# Side-chain preferences at the interface of a nanobody and a CBS domain protein

Target, a CBS domain-containing protein from unclassified Candidatus Omnitrophota: MKIKCPYCGHENIAGADHCDKCLHSFTQKDLPTPGKDKVQKLIMTETVSNFISKIPPIIVSPETSVQEVIDKMQALPMKGCVLICNSKKKLLGIASIRDILLKVAGIVDEKKRNTFPVKNILTPNPECLDKDAPLSFALHKMFIGRFRHVPVLDNGVPIGVVSTRDIIEYFNKKK

Starting nanobody: QVQLQESGGGLVQAGGSLRLSCAASGNTLSTYLMGWYRQAPGKEREFVAAIILGVLRLYADSVKGRFTISRDNAKNTVYLQMNSLKPEDTAVYYCASDPGMYWGQGTQVTVSS

Backbone model:
């Protein structure tokens, strides 16, 4: 039997301690085992693909100006971040509304935003998950790393983002 | 806007116990994702524990088995029970909600040998 790595999607022999490709450990020693609580079971078993928006993620190139990024985010106000990819669809970085507020609005004057590339403010090499990873892995990354957004990949290609807001709203409606 | 108020810090001998509290007010949705971080002098702020949706508990390896996080939903308050304290646990402890979006002012915990 084979199992899919929750970090990169590579198939491994069942019972392996870590991924043969990305070398991440499959052991999550600091996560509880599933209990009888219905919400806890859902967190431990639901996949991250069930929590990404039906609206495609905002994807831009590293050379895209911060003004264009701002315009795209204003057009889709429910999106809290953009993904920065190269021409081969490889994820290079992420930028959030917070990144724009902290790094751009006080530093780059308004006229220069049309030529200031997003690569200068992106967070490089963001922690990601494969589409089939359990939701609990996203929550773990978010708390350890203080991230509110985790990119979701399908065979290395970004298909969406899961956010703390998305998770909260899902479970609030389930109550 | 979320306001977080920590309490319960202090001075304690190694091997002792303390219970930290974090009372939350404001945006109630964000308060379902709450946790504790700590910062020792000269070090980066590090994760300690989180309680998610009132049911899922996460702990840093360094505190697992010694610290217990819990939540009183009626009081919108999160607790950190710290047992078997070590001098290495000395730090300012910060309550946070929505991983790092909202922070409390911090409460000092000092563990003497």
């Amino acid at each position: 039997m084979k199992i899919k790595c929750p970090y990169c999607g590579h198939e491994n022999i069942a019972g392996a301690d870590h991924c043969d490709k990305c070398l991440h450990s499959f052991t999550q020693k600091d996560l509880p085992t599933p209990g009888k609580d219905k919400v806890q079971k859902l967190i431990m078993t639901e996949t991250v693909s069930n929590f990404i928006s039906k609206i495609p993620p905002i994807i831009v190139s590293p050379e895209t100006s911060v003004q264009e990024v701002i315009d795209k985010m204003q057009a889709l106000p429910m999106k809290g971040c953009v993904l920065i990819c190269n021409s081969k669809k490889k994820l290079l970085g992420i930028a959030s509304i917070r990144d724009i507020l902290l790094k751009v609005a006080g530093i780059v004057d308004e006229k220069k935003r049309n030529t200031f590339p997003v690569k200068n403010i992106l967070t490089p090499n963001p922690e990601c998950l494969d589409k089939d990873a359990p939701l609990s892995f996203a929550l773990h990354k978010m708390f350890i790393g203080r991230f509110r957004h985790v990119p979701v990949l399908d065979n290395g290609v970004p298909i969406g983002v899961v956010s703390t807001r998305d998770i909260i709203e899902y479970f609030n409606k389930k109550k | 806007q979320v306001q977080l108020q920590e309490s319960g810090g202090g001075l304690v001998q190694a091997g002792g116990s303390l219970r930290l509290s974090c009372a939350a007010s404001g945006n109630t949705l964000s308060t379902y994702l709450m946790g504790w971080y700590r910062q020792a002098p000269g070090k980066e702020r590090e994760f300690v524990a989180a309680i998610i949706l009132g049911v899922l508990r996460l702990y840093a390896d360094s505190v697992k088995g010694r610290f217990t996080i819990s939540r009183d939903n009626a009081k919108n308050t999160v607790y950190l029970q710290m047992n078997s304290l070590k001098p290495e646990d000395t730090a300012v402890y910060y309550c946070a909600s929505d991983p790092g979006m909202y922070w409390g002012q911090g409460t000092q915990v000092t563990v003497s040998s």

The site is mostly helical. At its centre, target Phe143 is surrounded by binder Leu33, Phe47, Ala50, Ile52 and Pro99. The binder's CDR1 loop reaches target Ile168 and Asn172, CDR2 covers target Val39, Gln40 and Ile43, and CDR3 lies against target Met142, Arg148 and Thr164. Residues are numbered sequentially along each chain, without an antibody numbering scheme.

Nothing here is measured in the laboratory: the structures are computed, and each effect is judged from a model's rating of the interface. Every mutant is made from and compared with the template, the best design so far, which is initially the starting nanobody.

## The edges of the site and the CDR3 loop

The first mutant changes leucine 29 to tyrosine in CDR1 and valine 55 to isoleucine in CDR2, and is predicted to be damaging. Tyr29 keeps the leucine's contact with target Ile168 but loses Asn172, while Ile55 retains target Val39 and gives up Asp37 and Gln40. The binder shifts, and its Leu53 leaves target Val39 and Ile43, suggesting that one or both larger side chains fit poorly.

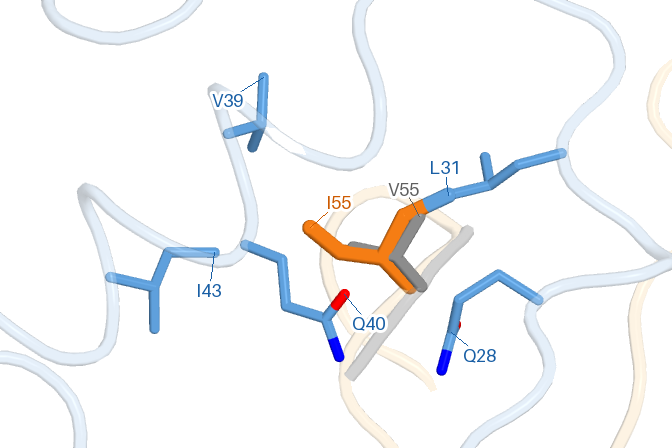
Valine 55 to isoleucine near target Val39, Gln40 and Ile43, with the old side chain in gray, the new one in orange and target residues in blue. Only one of the repeated predictions is pictured each time, with dashes for its possible hydrogen bonds; the text follows the consensus of the predictions, so the two can differ.

Leucine 33 to valine with proline 99 to arginine is predicted to be strongly damaging. In the template, both residues touch target Phe143 and Thr164. The mutant cannot be placed reliably, so its contacts are unknown. Valine may be too short to fill the leucine's space, and arginine would bring positive charge near target Arg148.

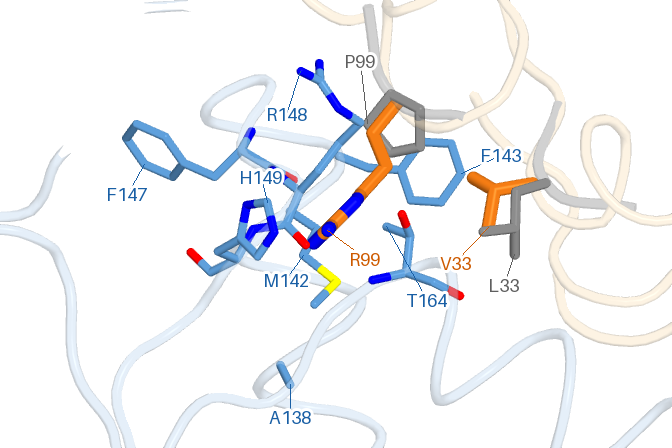
Proline 99 to arginine and leucine 33 to valine, with target Met142, Phe143, Arg148 and Thr164.

Combining leucine 29 to isoleucine with glycine 100 to arginine is also predicted to be very damaging. Binder Leu29 normally rests on target Ile168 and Asn172, and Gly100 only grazes target Arg148. No dependable complex emerges. Repulsion between the arginines is plausible, although the altered branching at position 29 could also contribute.

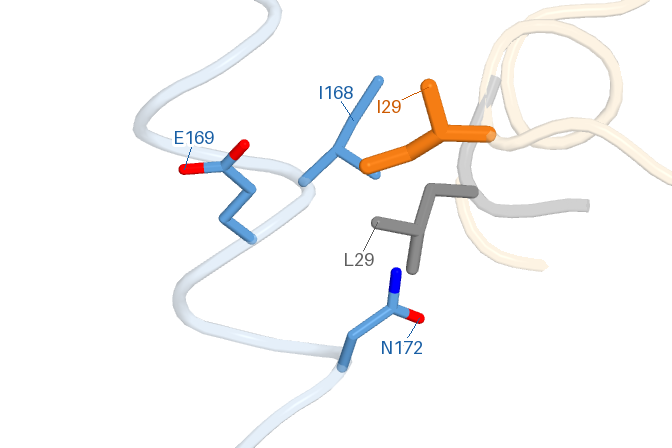
Leucine 29 to isoleucine beside target Ile168, Glu169 and Asn172.

Leucine 58 to phenylalanine in CDR2, together with proline 99 to valine, is predicted to be advantageous. Where Leu58 merely skims the surface, Phe58 settles against target Leu31, Pro32, Leu139, His140 and Phe143, apparently filling spare room. Val99 keeps target Met142 and Phe143 and exchanges Thr164 for Arg146. Some packing elsewhere is gained and some lost, and neither mutation can be credited alone. Both enter the template.

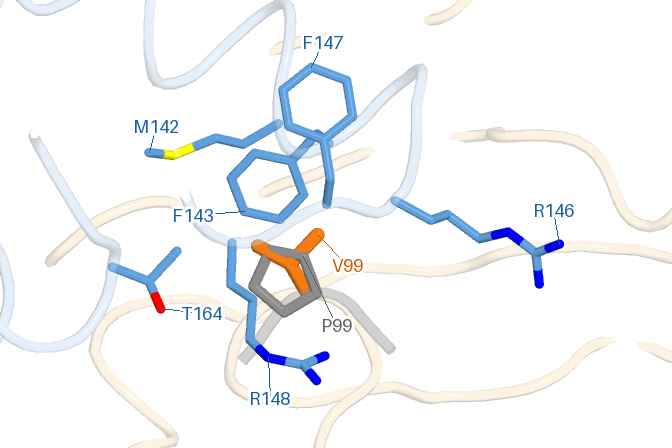
Proline 99 to valine among target Met142, Phe143, Arg146 and Thr164.

For leucine 29 to phenylalanine with aspartate 98 to glycine, the predicted effect is severely damaging. In the template, Leu29 touches target Asn172, while Asp98 hydrogen-bonds to target Thr164 and lies against Ile168. The mutant's position is uncertain, but glycine cannot supply that side-chain bond and may also loosen CDR3.

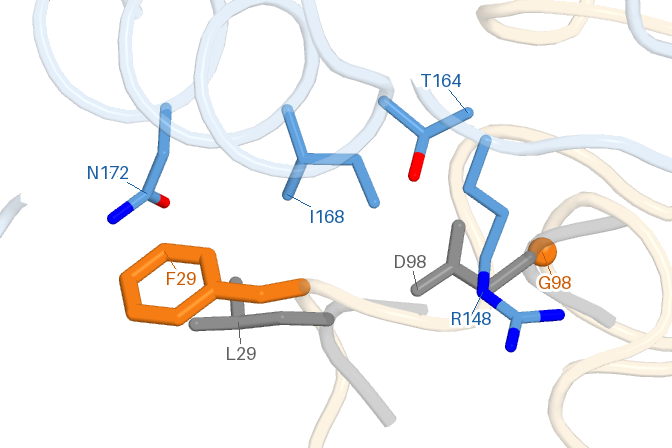
Leucine 29 to phenylalanine and aspartate 98 to glycine, with target Thr164, Ile168 and Asn172.

Within CDR3, valine 99 to phenylalanine plus methionine 101 to leucine is predicted to be highly damaging. Val99 sits among target Met142, Phe143 and Arg146, and Met101 runs along target Arg148. The model finds no convincing arrangement for the replacements. The ring may be too large, or branched leucine less adaptable than methionine.

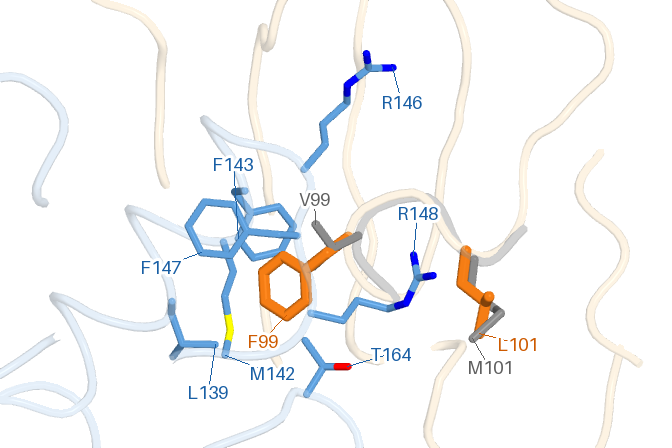
Valine 99 to phenylalanine and methionine 101 to leucine, with target Met142, Phe143, Arg146 and Arg148.

A mutant carrying leucine 33 to lysine and valine 99 to aspartate is predicted to be strongly damaging. Leu33 here contacts target Leu139, Thr164 and Ile168, and Val99 covers target Met142 and Phe143. No reliable placement results, possibly because burying charges against this largely nonpolar surface strips them of water with little compensation.

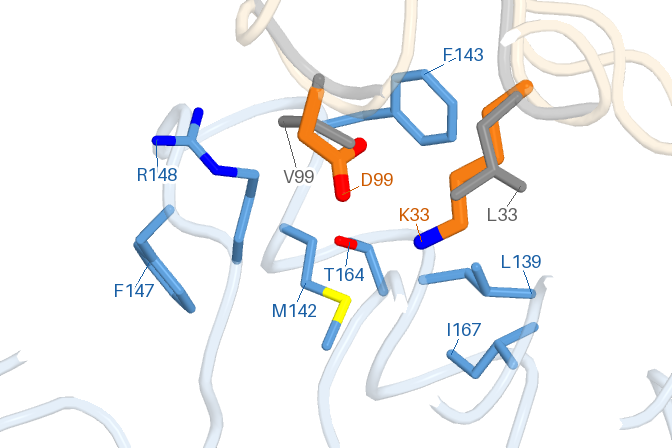
Valine 99 to aspartate and leucine 33 to lysine, with target Leu139, Met142, Phe143 and Thr164.

## CDR2 and the polar contacts

Changing isoleucine 52 to proline and arginine 57 to threonine is predicted to be advantageous. Ile52 in this template contacts target Phe143, whereas Pro52 reaches Leu139 as well, and binder Leu53 recovers target Ile43. Position 57 only brushes target Pro32, before and after. Proline may hold CDR2 in a suitable shape, though a contribution from threonine cannot be excluded. Both mutations are carried forward.

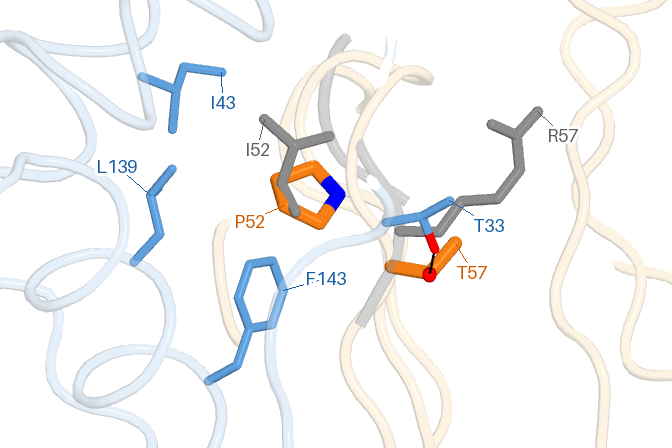
Isoleucine 52 to proline and arginine 57 to threonine, with target Ile43, Leu139 and Phe143.

The pairing of leucine 56 to tyrosine with methionine 101 to glutamate is predicted to be advantageous too. Leu56 touches target Pro32, Gln40, Ile43 and Met44; Tyr56 keeps target Ile43, adds Ser136 and hydrogen-bonds to His140. Glu101 preserves the methionine's packing against target Arg148 and forms salt bridges with target Arg98 and Arg148. These polar partnerships appear to outweigh binder Phe58's loss of target Pro32 and Leu139. This mutant becomes the template.

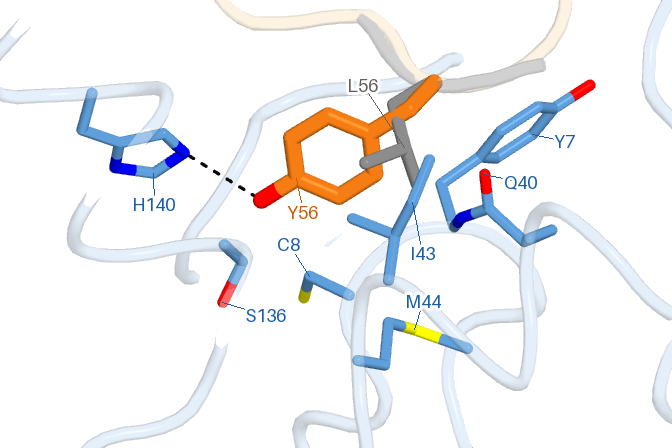
Leucine 56 to tyrosine near target Ile43, Ser136 and His140.

Leucine 33 to asparagine with aspartate 98 to glycine is predicted to be severely damaging. The template's Leu33 lies against target Phe143, Thr164 and Ile168, and its Asp98 bonds to target Thr164. The mutant has no trustworthy modelled position, consistent with weakening hydrophobic packing and removing a neighbouring hydrogen bond at once.

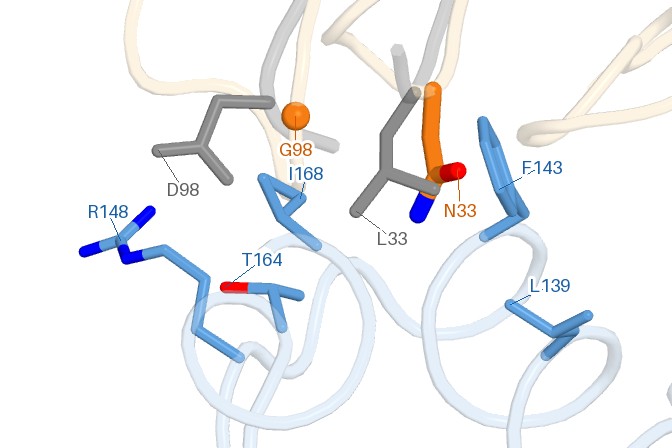
Leucine 33 to asparagine and aspartate 98 to glycine, with target Phe143, Thr164 and Ile168.

When leucine 29 to arginine accompanies tyrosine 56 to leucine, the result is predicted to be very damaging. Arg29 hardly reaches target Ile168 and Asn172, where the leucine packs. Leu56 contacts target Pro32 in place of Ile43, Ser136 and His140, losing the hydrogen bond. Binder Phe58 regains target Leu139, but binder Leu33 leaves target Phe143. Either mutation could account for the decline.

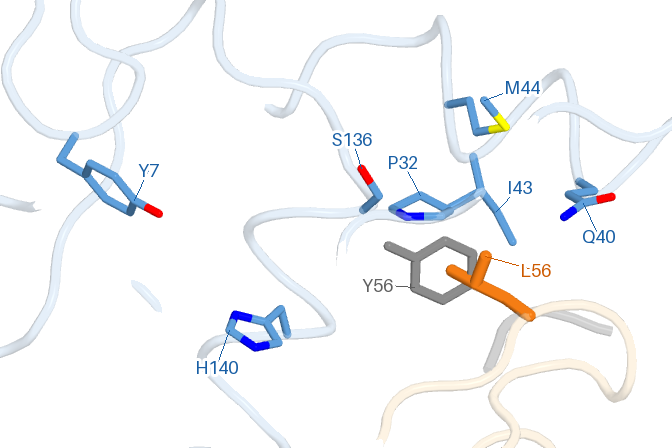
Tyrosine 56 to leucine with target Pro32, Ile43, Ser136 and His140.

Proline 52 to serine plus tyrosine 56 to glycine is predicted to be highly damaging. The mutations remove the proline ring from target Leu139 and Phe143 and the tyrosine ring from target Ile43, Ser136 and His140. The complex is no longer modelled with confidence, perhaps because CDR2 offers less surface and becomes more flexible.

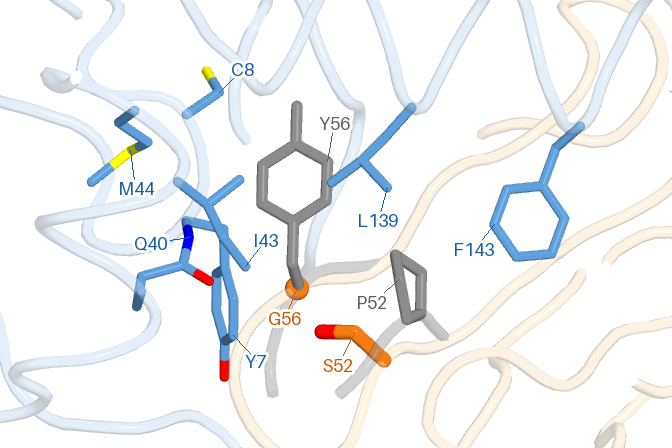
Tyrosine 56 to glycine and proline 52 to serine, with target Ile43, Leu139 and Phe143.

## The aromatic contacts of CDR1 and CDR2

A strongly damaging effect is predicted for tyrosine 32 to aspartate with valine 99 to tryptophan. In the template, Tyr32 rests on target Ile168 and hydrogen-bonds to Asn172, while Val99 meets target Met142, Phe143, Arg146 and Thr164. The new contacts cannot be assigned reliably. Aspartate lacks the tyrosine's packing surface, and tryptophan, like phenylalanine earlier, may overfill position 99.

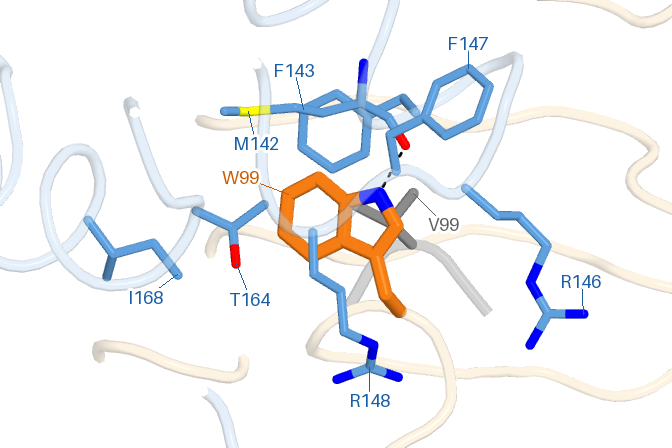
Valine 99 to tryptophan among target Met142, Phe143, Arg146 and Thr164.

Tyrosine 32 to glycine with tyrosine 56 to leucine is likewise predicted to be very damaging. Gly32 makes no lasting contact, giving up target Ile168 and Asn172. Leu56 touches target Pro32, Gln40 and Ile43 but not His140. Both tyrosines' hydrogen bonds disappear, and a new salt bridge from binder Asp61 to target Lys29 evidently does not compensate.

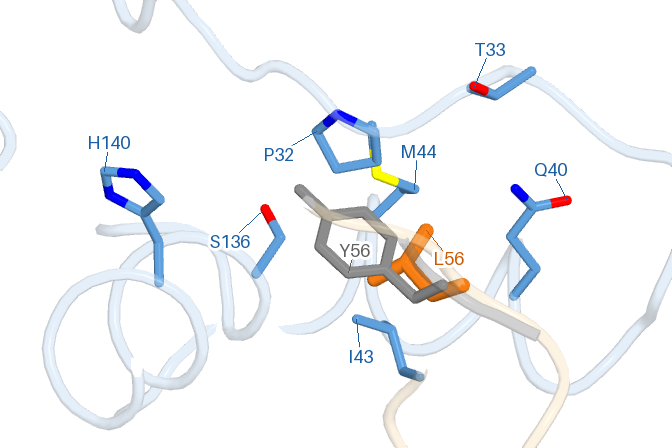
Tyrosine 56 to leucine near target Pro32, Gln40, Ile43 and His140.

The mutant with leucine 33 to isoleucine and phenylalanine 58 to threonine is predicted to be severely damaging. Both original residues contact target Phe143, with Phe58 also covering target His140. No clear binding arrangement remains. Threonine is probably too small to replace the ring, and isoleucine's branch near the backbone may fit poorly despite its similar hydrophobicity.

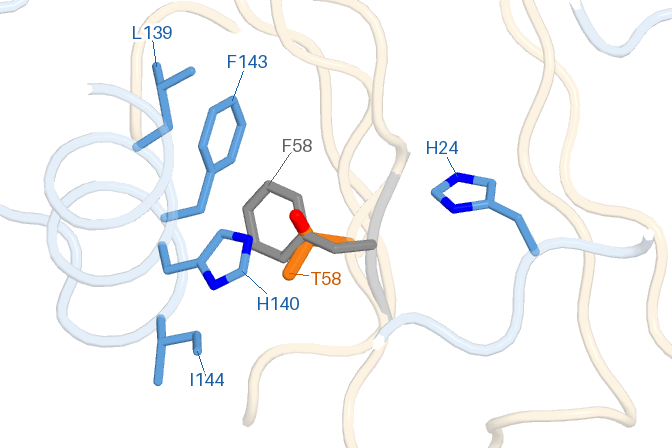
Phenylalanine 58 to threonine beside target Leu139, His140, Phe143 and Ile144.

## CDR2 against the hydrophobic helical surface

Together, valine 55 to isoleucine and tyrosine 56 to isoleucine are predicted to be highly damaging. Ile55 retains target Val39 and Gln40 but loses Asp37, and Ile56 keeps only target Ile43. Binder Leu53 also leaves target Val39. As with leucine at position 56, an aliphatic side chain seems a poor substitute for tyrosine's reach and its bond to target His140.

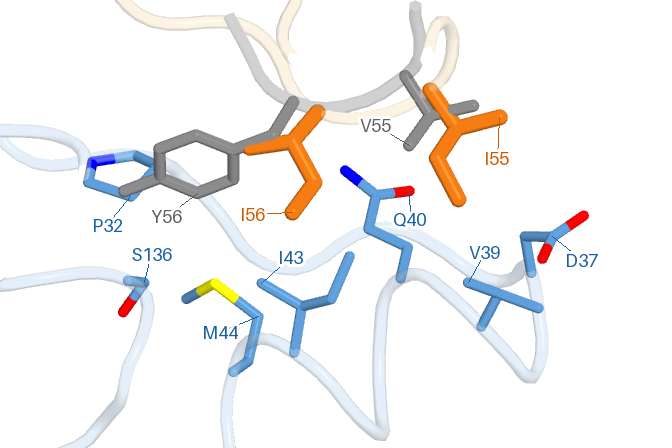
Tyrosine 56 to isoleucine and valine 55 to isoleucine, with target Asp37, Val39, Gln40 and Ile43.

Proline 52 to valine with threonine 57 to leucine is predicted to be tolerated, with essentially no change. Val52 covers target Leu139 and Phe143 as proline does, and neither residue at position 57 makes a persistent contact. Binder Tyr37 gains packing against target Phe143 while binder Leu53 loses target Ile43. A compact nonpolar residue thus seems sufficient at position 52. The template is unchanged.

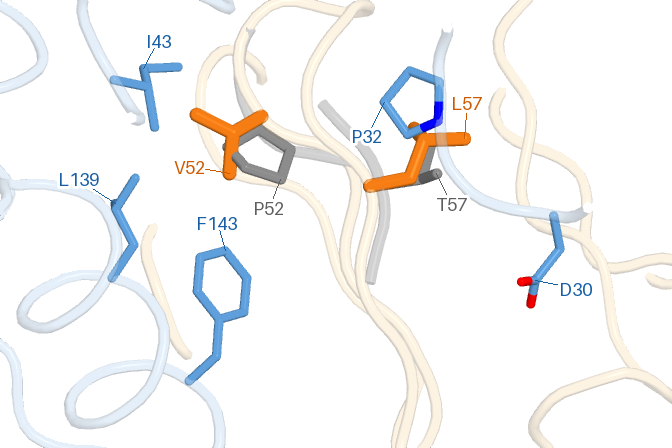
Proline 52 to valine and threonine 57 to leucine, with target Pro32, Ile43, Leu139 and Phe143.

Glycine 35 to glutamate in CDR1, combined with proline 52 to phenylalanine, is predicted to be strongly damaging. Glu35 presses against target Phe143, which glycine scarcely meets, and Phe52 leaves target Leu139 and Phe143 for Ile43, Ile167, Ile168 and Phe171. The binder moves: its Asp98 gains a salt bridge to target Arg165, but its Tyr56 loses packing against target His140. Added bulk at the centre probably displaces the surrounding contacts.

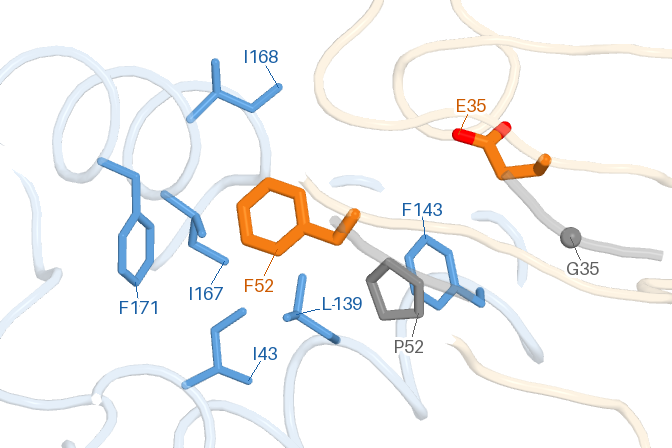
Proline 52 to phenylalanine and glycine 35 to glutamate, with target Leu139, Phe143, Ile168 and Phe171.

## The interface as a whole

The best design carries isoleucine 52 to proline, leucine 56 to tyrosine, arginine 57 to threonine, leucine 58 to phenylalanine, proline 99 to valine and methionine 101 to glutamate. Its interface is modelled with confidence and is predicted to be far better than the starting one.

Final nanobody: QVQLQESGGGLVQAGGSLRLSCAASGNTLSTYLMGWYRQAPGKEREFVAAIPLGVYTFYADSVKGRFTISRDNAKNTVYLQMNSLKPEDTAVYYCASDVGEYWGQGTQVTVSS

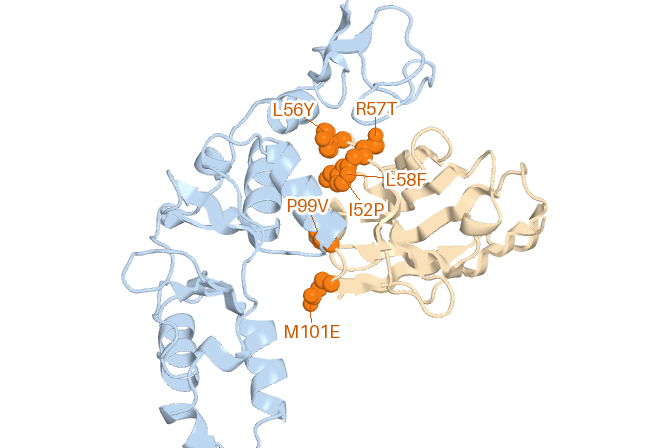
The final complex, with the target in pale blue, the binder in pale orange and side chains that differ from the start as orange spheres.

Because all mutations come in pairs, preferences at single positions are inferences. The predictions favor a closely fitted hydrophobic enclosure for target Phe143: leucine at binder position 33, proline or valine at 52, phenylalanine at 58 and valine at 99. Binder Phe47 and Ala50 complete it, and framework Tyr37 hydrogen-bonds to the target backbone there.

Around this centre, they favor polar groups with specific partners. Binder Tyr56 pairs with target His140, binder Tyr32 with target Asn172, binder Asp98 with target Thr164, and binder Glu101 with target Arg98 and Arg148. At the edges, binder Leu29 and Val55 are best retained, while position 57 appears permissive.

The predictions disfavor charged or polar replacements at binder positions 33 and 99, large rings at 52 and 99, glutamate at 35, and arginine in CDR3 near target Arg148. They also argue against removing the hydrogen-bonding side chains at 32, 56 and 98, and against assuming that valine or isoleucine can stand in for leucine at 33.